# Side-chain swaps in a minibinder against ThiS

The target was the sulfur carrier protein ThiS from Thermodesulfobacteriota.

Target sequence: MVQIIVNGTPETVSVCSIAELVIQKGLRTEALVIEWNRQILKQEEWPFIQLQEQDQLELLQFVGGG

Starting binder sequence: DPVRAAKRQVREYLKSVRLSDGSPPEAALTARQSGNAVRVYALAFDGDLARLFRFDFVDGKLQSVEEEIFSADNLDPDKVSDQ

The predicted pose of the binder on its target:
């Protein structure tokens, strides 16, 4: 388990890749932008980044005007 | 409502932004609030590129604007622009 910051809120999650986290959260990817430690990630990078303690993620969903 | 006020300021700011074709962007917005701070992200498409703007407000006052430009290959503009 690692503690990360997701959208400004601490979460404890299983050690996994960013791609696995997206699947776990059930997020649709066609309107999802991920900022990892202030870096915008391409979707093909997601499987290769393992979450680490205190990683800062912004899961930016641009659906429904929000 | 600080979030609504921040989004209004962002939409006004974006009127002065120009895409490569000279038109202003039609951006989708999402926002976060933490205490007296609000961050607004705005996502616009310019051809094959995505332009993500990040607006930081403190006490209703704009502190900074940052832009990231990246390939829009995996994004579907029709899914982003729908309400």
């Amino acid at each position: 388990m690692v503690q990360i910051i997701v959208n400004g809120t601490p979460e404890t999650v299983s050690v996994c890749s960013i791609a696995e986290l997206v699947i776990q959260k059930g997020l649709r990817t066609e309107a999802l932008v991920i900022e990892w430690n202030r870096q915008i990630l391409k979707q093909e990078e997601w499987p290769f980044i393992q979450l680490q303690e205190q990683d800062q993620l912004e899961l930016l969903q641009f659906v429904g005007g929000g | 409502d600080p979030v609504r006020a921040a989004k209004r300021q962002v939409r006004e700011y974006l009127k002065s932004v120009r895409l490569s074709d000279g038109s202003p962007p039609e951006a989708a917005l999402t926002a976060r609030q933490s205490g007296n701070a609000v961050r607004v992200y705005a996502l616009a498409f310019d051809g094959d590129l995505a332009r993500l703007f990040r607006f930081d407000f403190v006490d209703g006052k704009l502190q900074s604007v940052e832009e990231e430009i990246f390939s829009a290959d995996n994004l579907d503009p029709d899914k982003v622009s729908d309400q």

Every structure and binding effect described here was predicted by computation, and none was measured.

## Step 1: N74->G

The swap N74->G was predicted to be advantageous, and the variant became the parent, the design on which subsequent swaps were made. In a binder loop, N74 had rested against target Q43, whereas glycine only grazed target T29, E30 and Q43. The contacts did not explain the gain, although glycine's conformational freedom may have suited the loop.

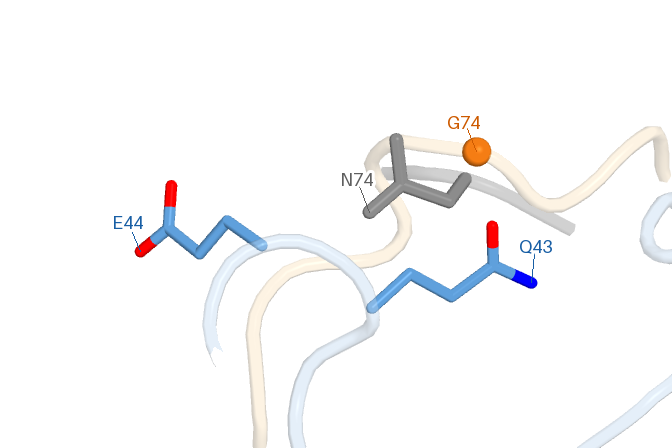
N74->G near target Q43 and E44, with the old side chain in gray, the new residue in orange and target residues in blue. Throughout, dashed lines are the polar contacts of just the one model drawn; the description keeps to bonds found in a majority of the models.

## Step 2: R54->D

R54->D was predicted to be tolerated, with no gain to justify replacing the parent. On the binder's third strand, arginine had formed a salt bridge with target E35 while lying near the positive target R38. Aspartate removed that repulsion but placed a negative charge beside E35, which also lost its hydrogen bond from binder Y41. The effects may have cancelled.

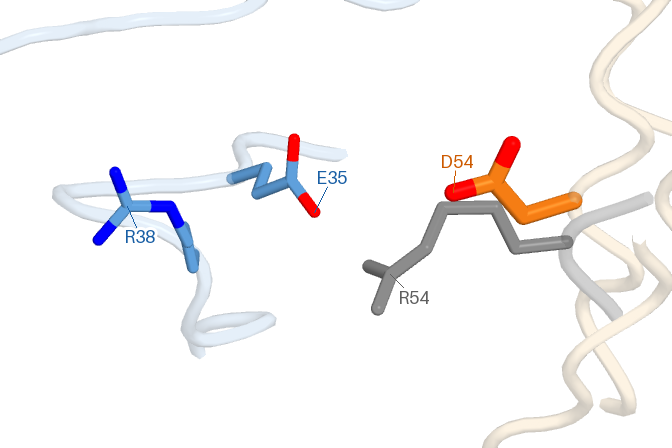
R54->D beside target E35 and R38.

## Step 3: K79->Q

With K79->Q, the design matched the parent in silico, and the swap was not kept. Both side chains reached from the binder's second helix to lie against target E30. Glutamine replaced a like-charge encounter with target R28 by a hydrogen bond, but this seemingly favorable exchange made little difference.

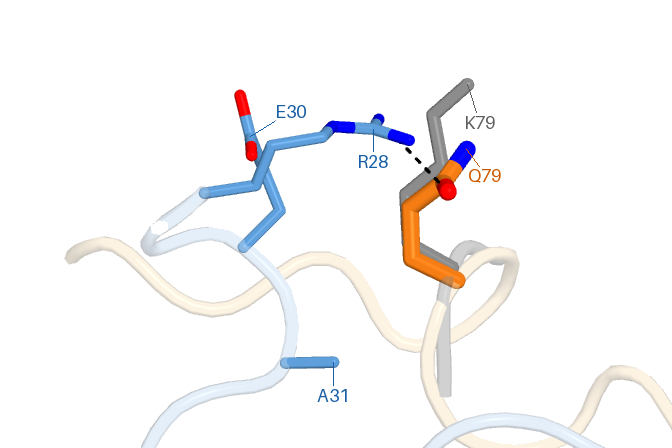
K79->Q with target R28, E30 and A31.

## Step 4: F70->Y + L75->A

The pair F70->Y + L75->A was predicted to be severely damaging and was discarded. On the binder's fourth strand, F70 had covered target V33, I40 and K42; tyrosine retained only K42. In the following loop, alanine gave up leucine's packing against target A31 and V33. Binder D76, K79 and V80 also lost packing at target E30 or A31. Reduced nonpolar burial was a plausible cause, though the two swaps' contributions could not be separated.

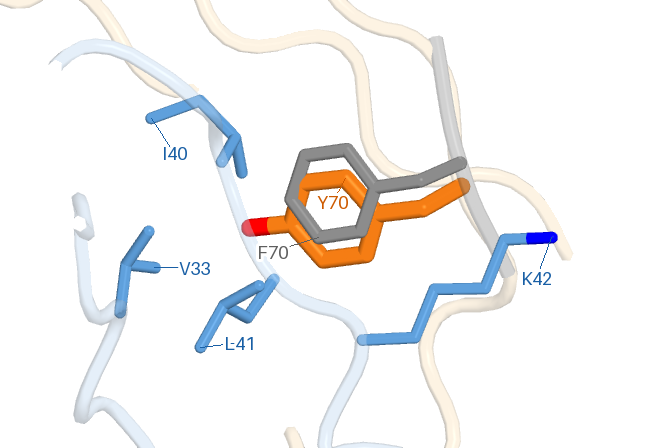
F70->Y among target V33, I40, L41 and K42.

## Step 5: Q83->T

Q83->T left the expected binding essentially unchanged, so the parent stayed. The binder's terminal glutamine had hydrogen-bonded to the backbone of target G64 and G66 and touched G65. Threonine made no lasting contact, suggesting that this meeting of two chain ends contributed little.

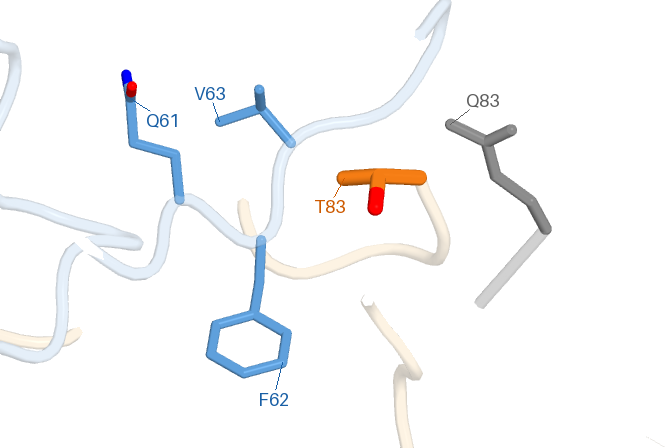
Q83->T near target Q61, F62 and V63, with the old binder overlaid on the new pose.

## Step 6: D76->R

The D76->R variant underperformed by a wide margin in silico and was dropped. In the binder loop, D76 had lain against target E30, their backbones joined by a hydrogen bond. Arginine only brushed target E30 and A31. Although binder G74 and L75 gained backbone hydrogen bonds, K79 and V80 lost packing, and binder S81 lost its backbone bond to target F62. The disturbance therefore appeared to spread along the binder's C-terminal segment.

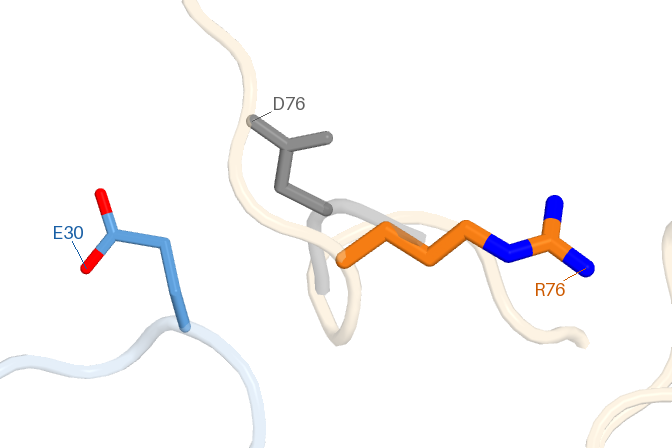
D76->R beside target E30.

## Step 7: D76->F

D76->F performed about as well as the parent in silico and was not adopted. Phenylalanine also gave up the backbone bond to target E30, but it spread across target E30, A31, L32 and V33. The binder shifted, rearranging hydrogen bonds along its strands. The broader packing may have supplied compensation that arginine had not.

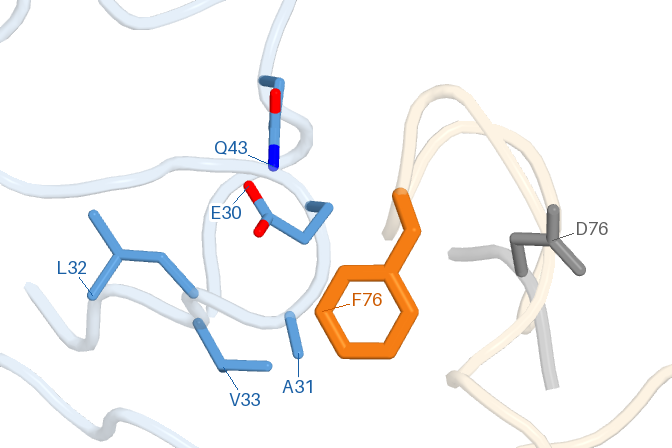
D76->F with target E30, A31, L32, V33 and Q43, the old binder superimposed on the new pose.

## Step 8: R54->K + E68->T

The design carrying R54->K + E68->T was expected to be a stronger binder and became the parent. Lysine preserved the salt bridge to target E35 without arginine's close approach to target R38. On the binder's fourth strand, threonine lay against target I40, as glutamate had. Binder R39 also ceased to sit near R38. Reduced repulsion may have helped, but neither swap was tested alone.

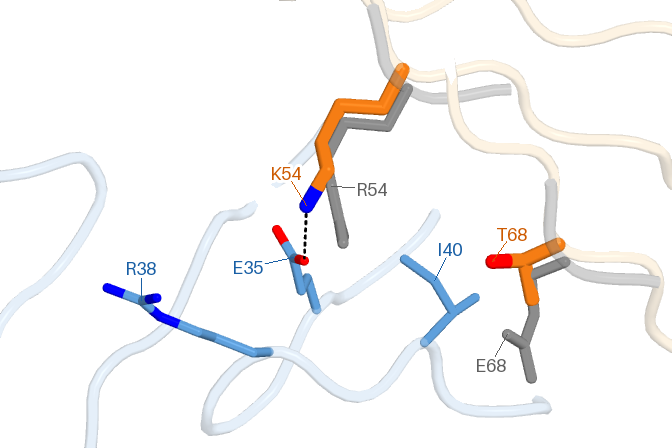
R54->K + E68->T with target E35, R38 and I40.

## Step 9: Y41->R

Y41->R was predicted to be neutral, and tyrosine was retained. From the binder's second strand, Y41 had hydrogen-bonded to target E35 and contacted target L60 and F62. Arginine lost F62 but kept L60 and formed a salt bridge with E35, while binder R39 paired with target E58. The added charge pairing may have offset the missing aromatic contact.

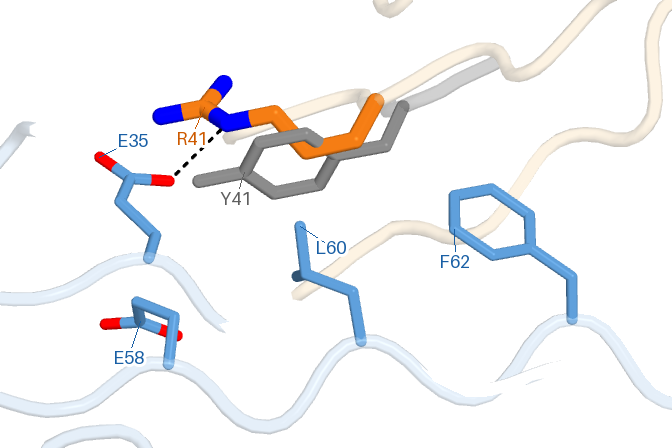
Y41->R among target E35, E58, L60 and F62.

## Step 10: L29->F + L52->R

Together, L29->F + L52->R were predicted to be tolerated, and neither was carried forward. On the binder's first strand, F29 rested on target G66, which leucine had scarcely reached. On the third strand, R52 kept leucine's contact with target I40 but exchanged packing on target F62 for a salt bridge to target E35. Binder Y41 and K54 lost their bonds to E35, so the carboxylate had in effect changed partners.

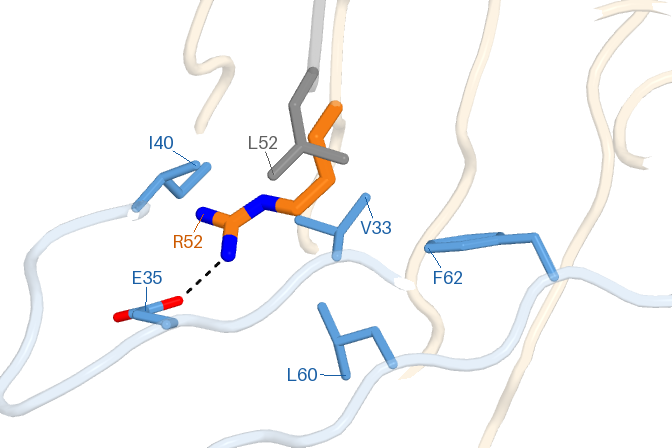
L52->R with target V33, E35, I40, L60 and F62.

## Step 11: T30->I

The T30->I variant outperformed the parent in silico and replaced it. Threonine, on the binder's first strand, had packed against target F62 alone; isoleucine extended across target L60, Q61 and F62. Nearby, binder R32 traded a hydrogen bond to the backbone of target N7 for one to that of L59. Isoleucine preserved the beta-branching favored in strands, and its larger nonpolar surface probably fitted this hydrophobic patch better.

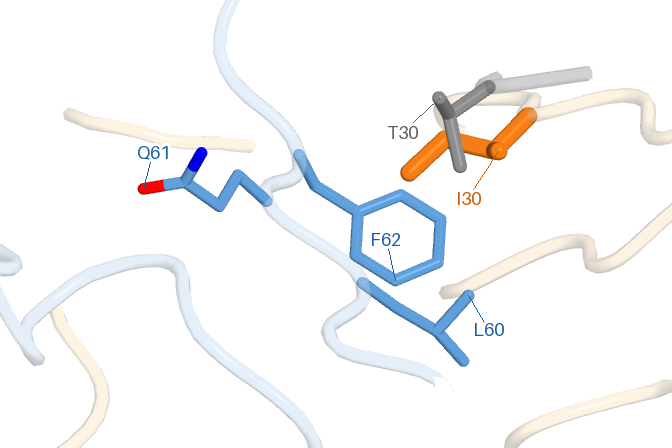
T30->I against target L60, Q61 and F62.

## Step 12: L75->N

L75->N was expected to give a much weaker binder and was rejected. Asparagine hydrogen-bonded to the backbone of target A31 but surrendered leucine's packing on target A31 and V33. Its loop neighbor, binder D76, lost both its backbone bond and its packing with target E30. Consistent with step 4, this suggested that a substantial hydrophobic side chain held the loop in place.

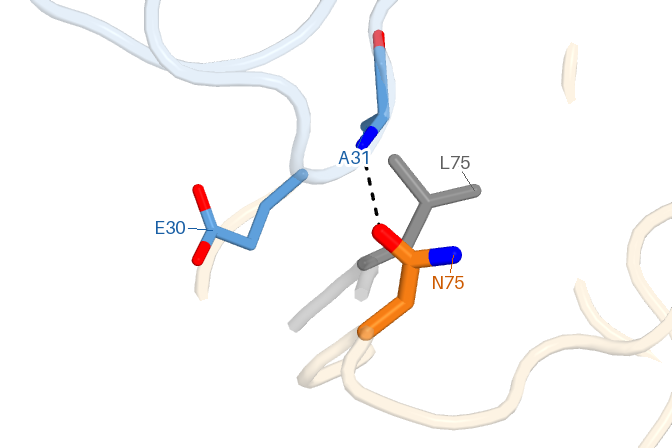
L75->N near target E30 and A31, with the old binder laid over the new pose.

## Step 13: Y41->M

Y41->M was predicted to be damaging, and the parent stood. Methionine maintained the contacts with target L60 and F62 but neither bonded to nor packed against target E35. Since arginine had been tolerated here, the position seemed to prefer a side chain capable of polar interactions. The tyrosine bond alone was an incomplete explanation, having disappeared without net cost in steps 2, 7 and 10.

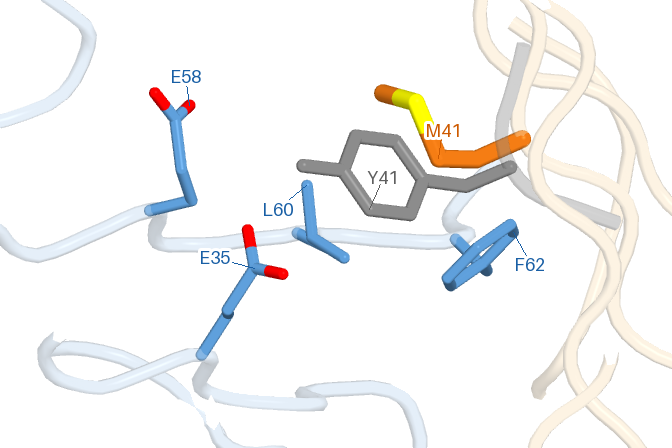
Y41->M with target E35, E58, L60 and F62.

## Step 14: G74->R

No appreciable change in binding was predicted for G74->R, and glycine remained. Arginine reached from the binder loop to pack against target Q43, which glycine had hardly touched. Meanwhile, binder F70 lost target V33 and I40, and binder L75 lost V33. The new contact may have balanced these losses.

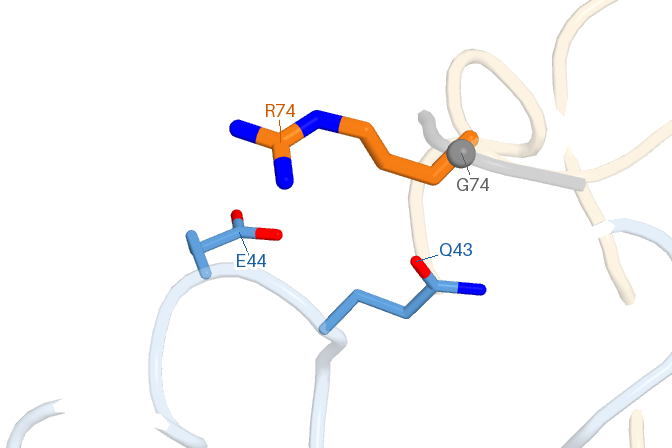
G74->R beside target Q43 and E44.

## Step 15: R32->K

R32->K came out level with the parent in silico and was set aside. On the binder's first strand, lysine reproduced arginine's hydrogen bond to target N7 and salt bridge with target E58, but not its bond to the backbone of target L59. Either long, positive side chain appeared adequate.

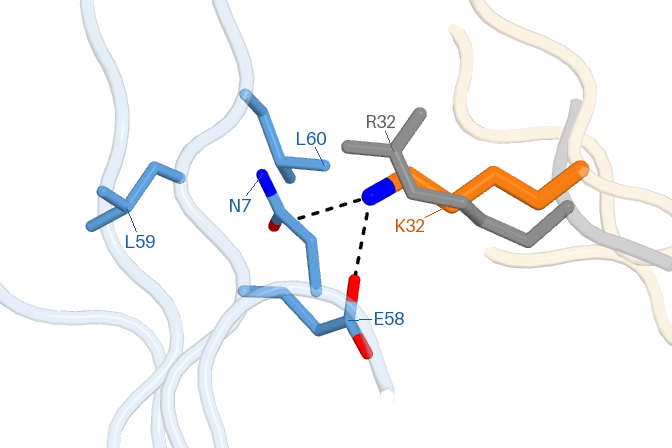
R32->K among target N7, E58, L59 and L60.

## Step 16: L29->F + L43->F

The combination L29->F + L43->F underperformed in silico and was not kept. Binder position 29 only skimmed target F62 with either side chain. On the second strand, F43 retained leucine's contact with F62 and added target V33, while binder L75 lost its hold on V33. The larger ring may have competed with L75, although the loss could not be assigned to one swap.

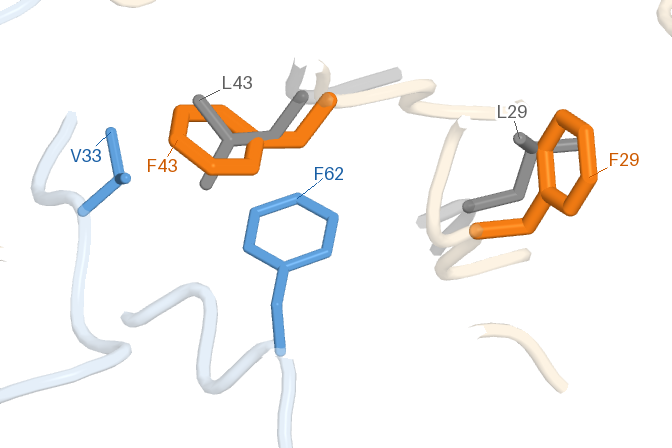
L29->F + L43->F with target V33 and F62.

## Step 17: G74->H

A weaker binder was expected from G74->H, so the parent was retained. Where glycine had made only glancing contacts, histidine packed against target T29 and Q43 and hydrogen-bonded to the backbone of target L32. Binder F70 lost its contact with target K42. These changes did not clearly explain why histidine fared worse when arginine had been tolerated.

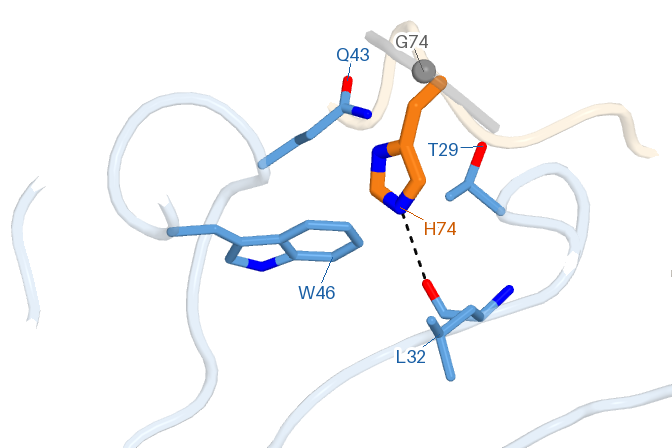
G74->H among target T29, L32, Q43 and W46.

## The resulting design and what the predictions favored

The best design was the parent established in step 11, carrying T30->I + R54->K + E68->T + N74->G. It far outperformed the starting binder in silico, and its interface was predicted with confidence.

Final binder sequence: DPVRAAKRQVREYLKSVRLSDGSPPEAALIARQSGNAVRVYALAFDGDLARLFKFDFVDGKLQSVEETIFSADGLDPDKVSDQ

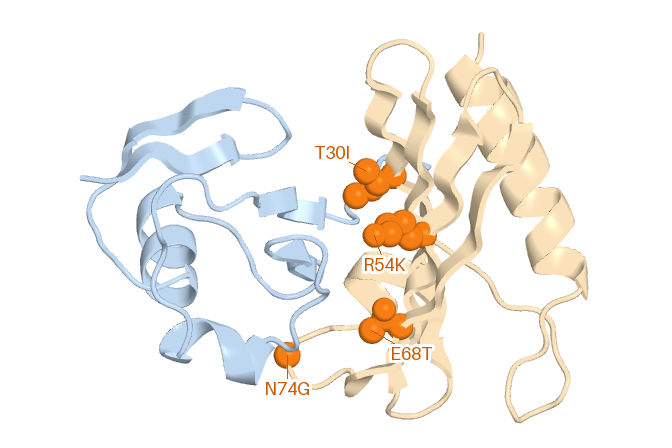
The final complex, with the target in pale blue, the binder in pale orange and side chains that differ from the start as orange spheres.

The predictions favored a largely nonpolar binder face over target V33, I40, L60 and F62. Binder A28, I30, Y41, L43, L52 and V80 gathered around F62, with isoleucine preferred to threonine at position 30, while T68 and F70 covered I40. Polar partners complemented this face: arginine or lysine at binder position 32 for target N7 and E58, and tyrosine or arginine, rather than methionine, at 41 for target E35. Binder K54, favored together with T68, reached E35 while staying clear of target R38.

The most sensitive region was the binder loop facing target E30, A31 and V33, which was altered in every large predicted loss. Here the predictions favored leucine at 75, a residue at 76 that stayed against E30, as aspartate and phenylalanine did, and glycine at 74, with arginine tolerated. They argued against asparagine or histidine at 74, asparagine at 75, arginine at 76, and the pairs F70->Y + L75->A and L29->F + L43->F.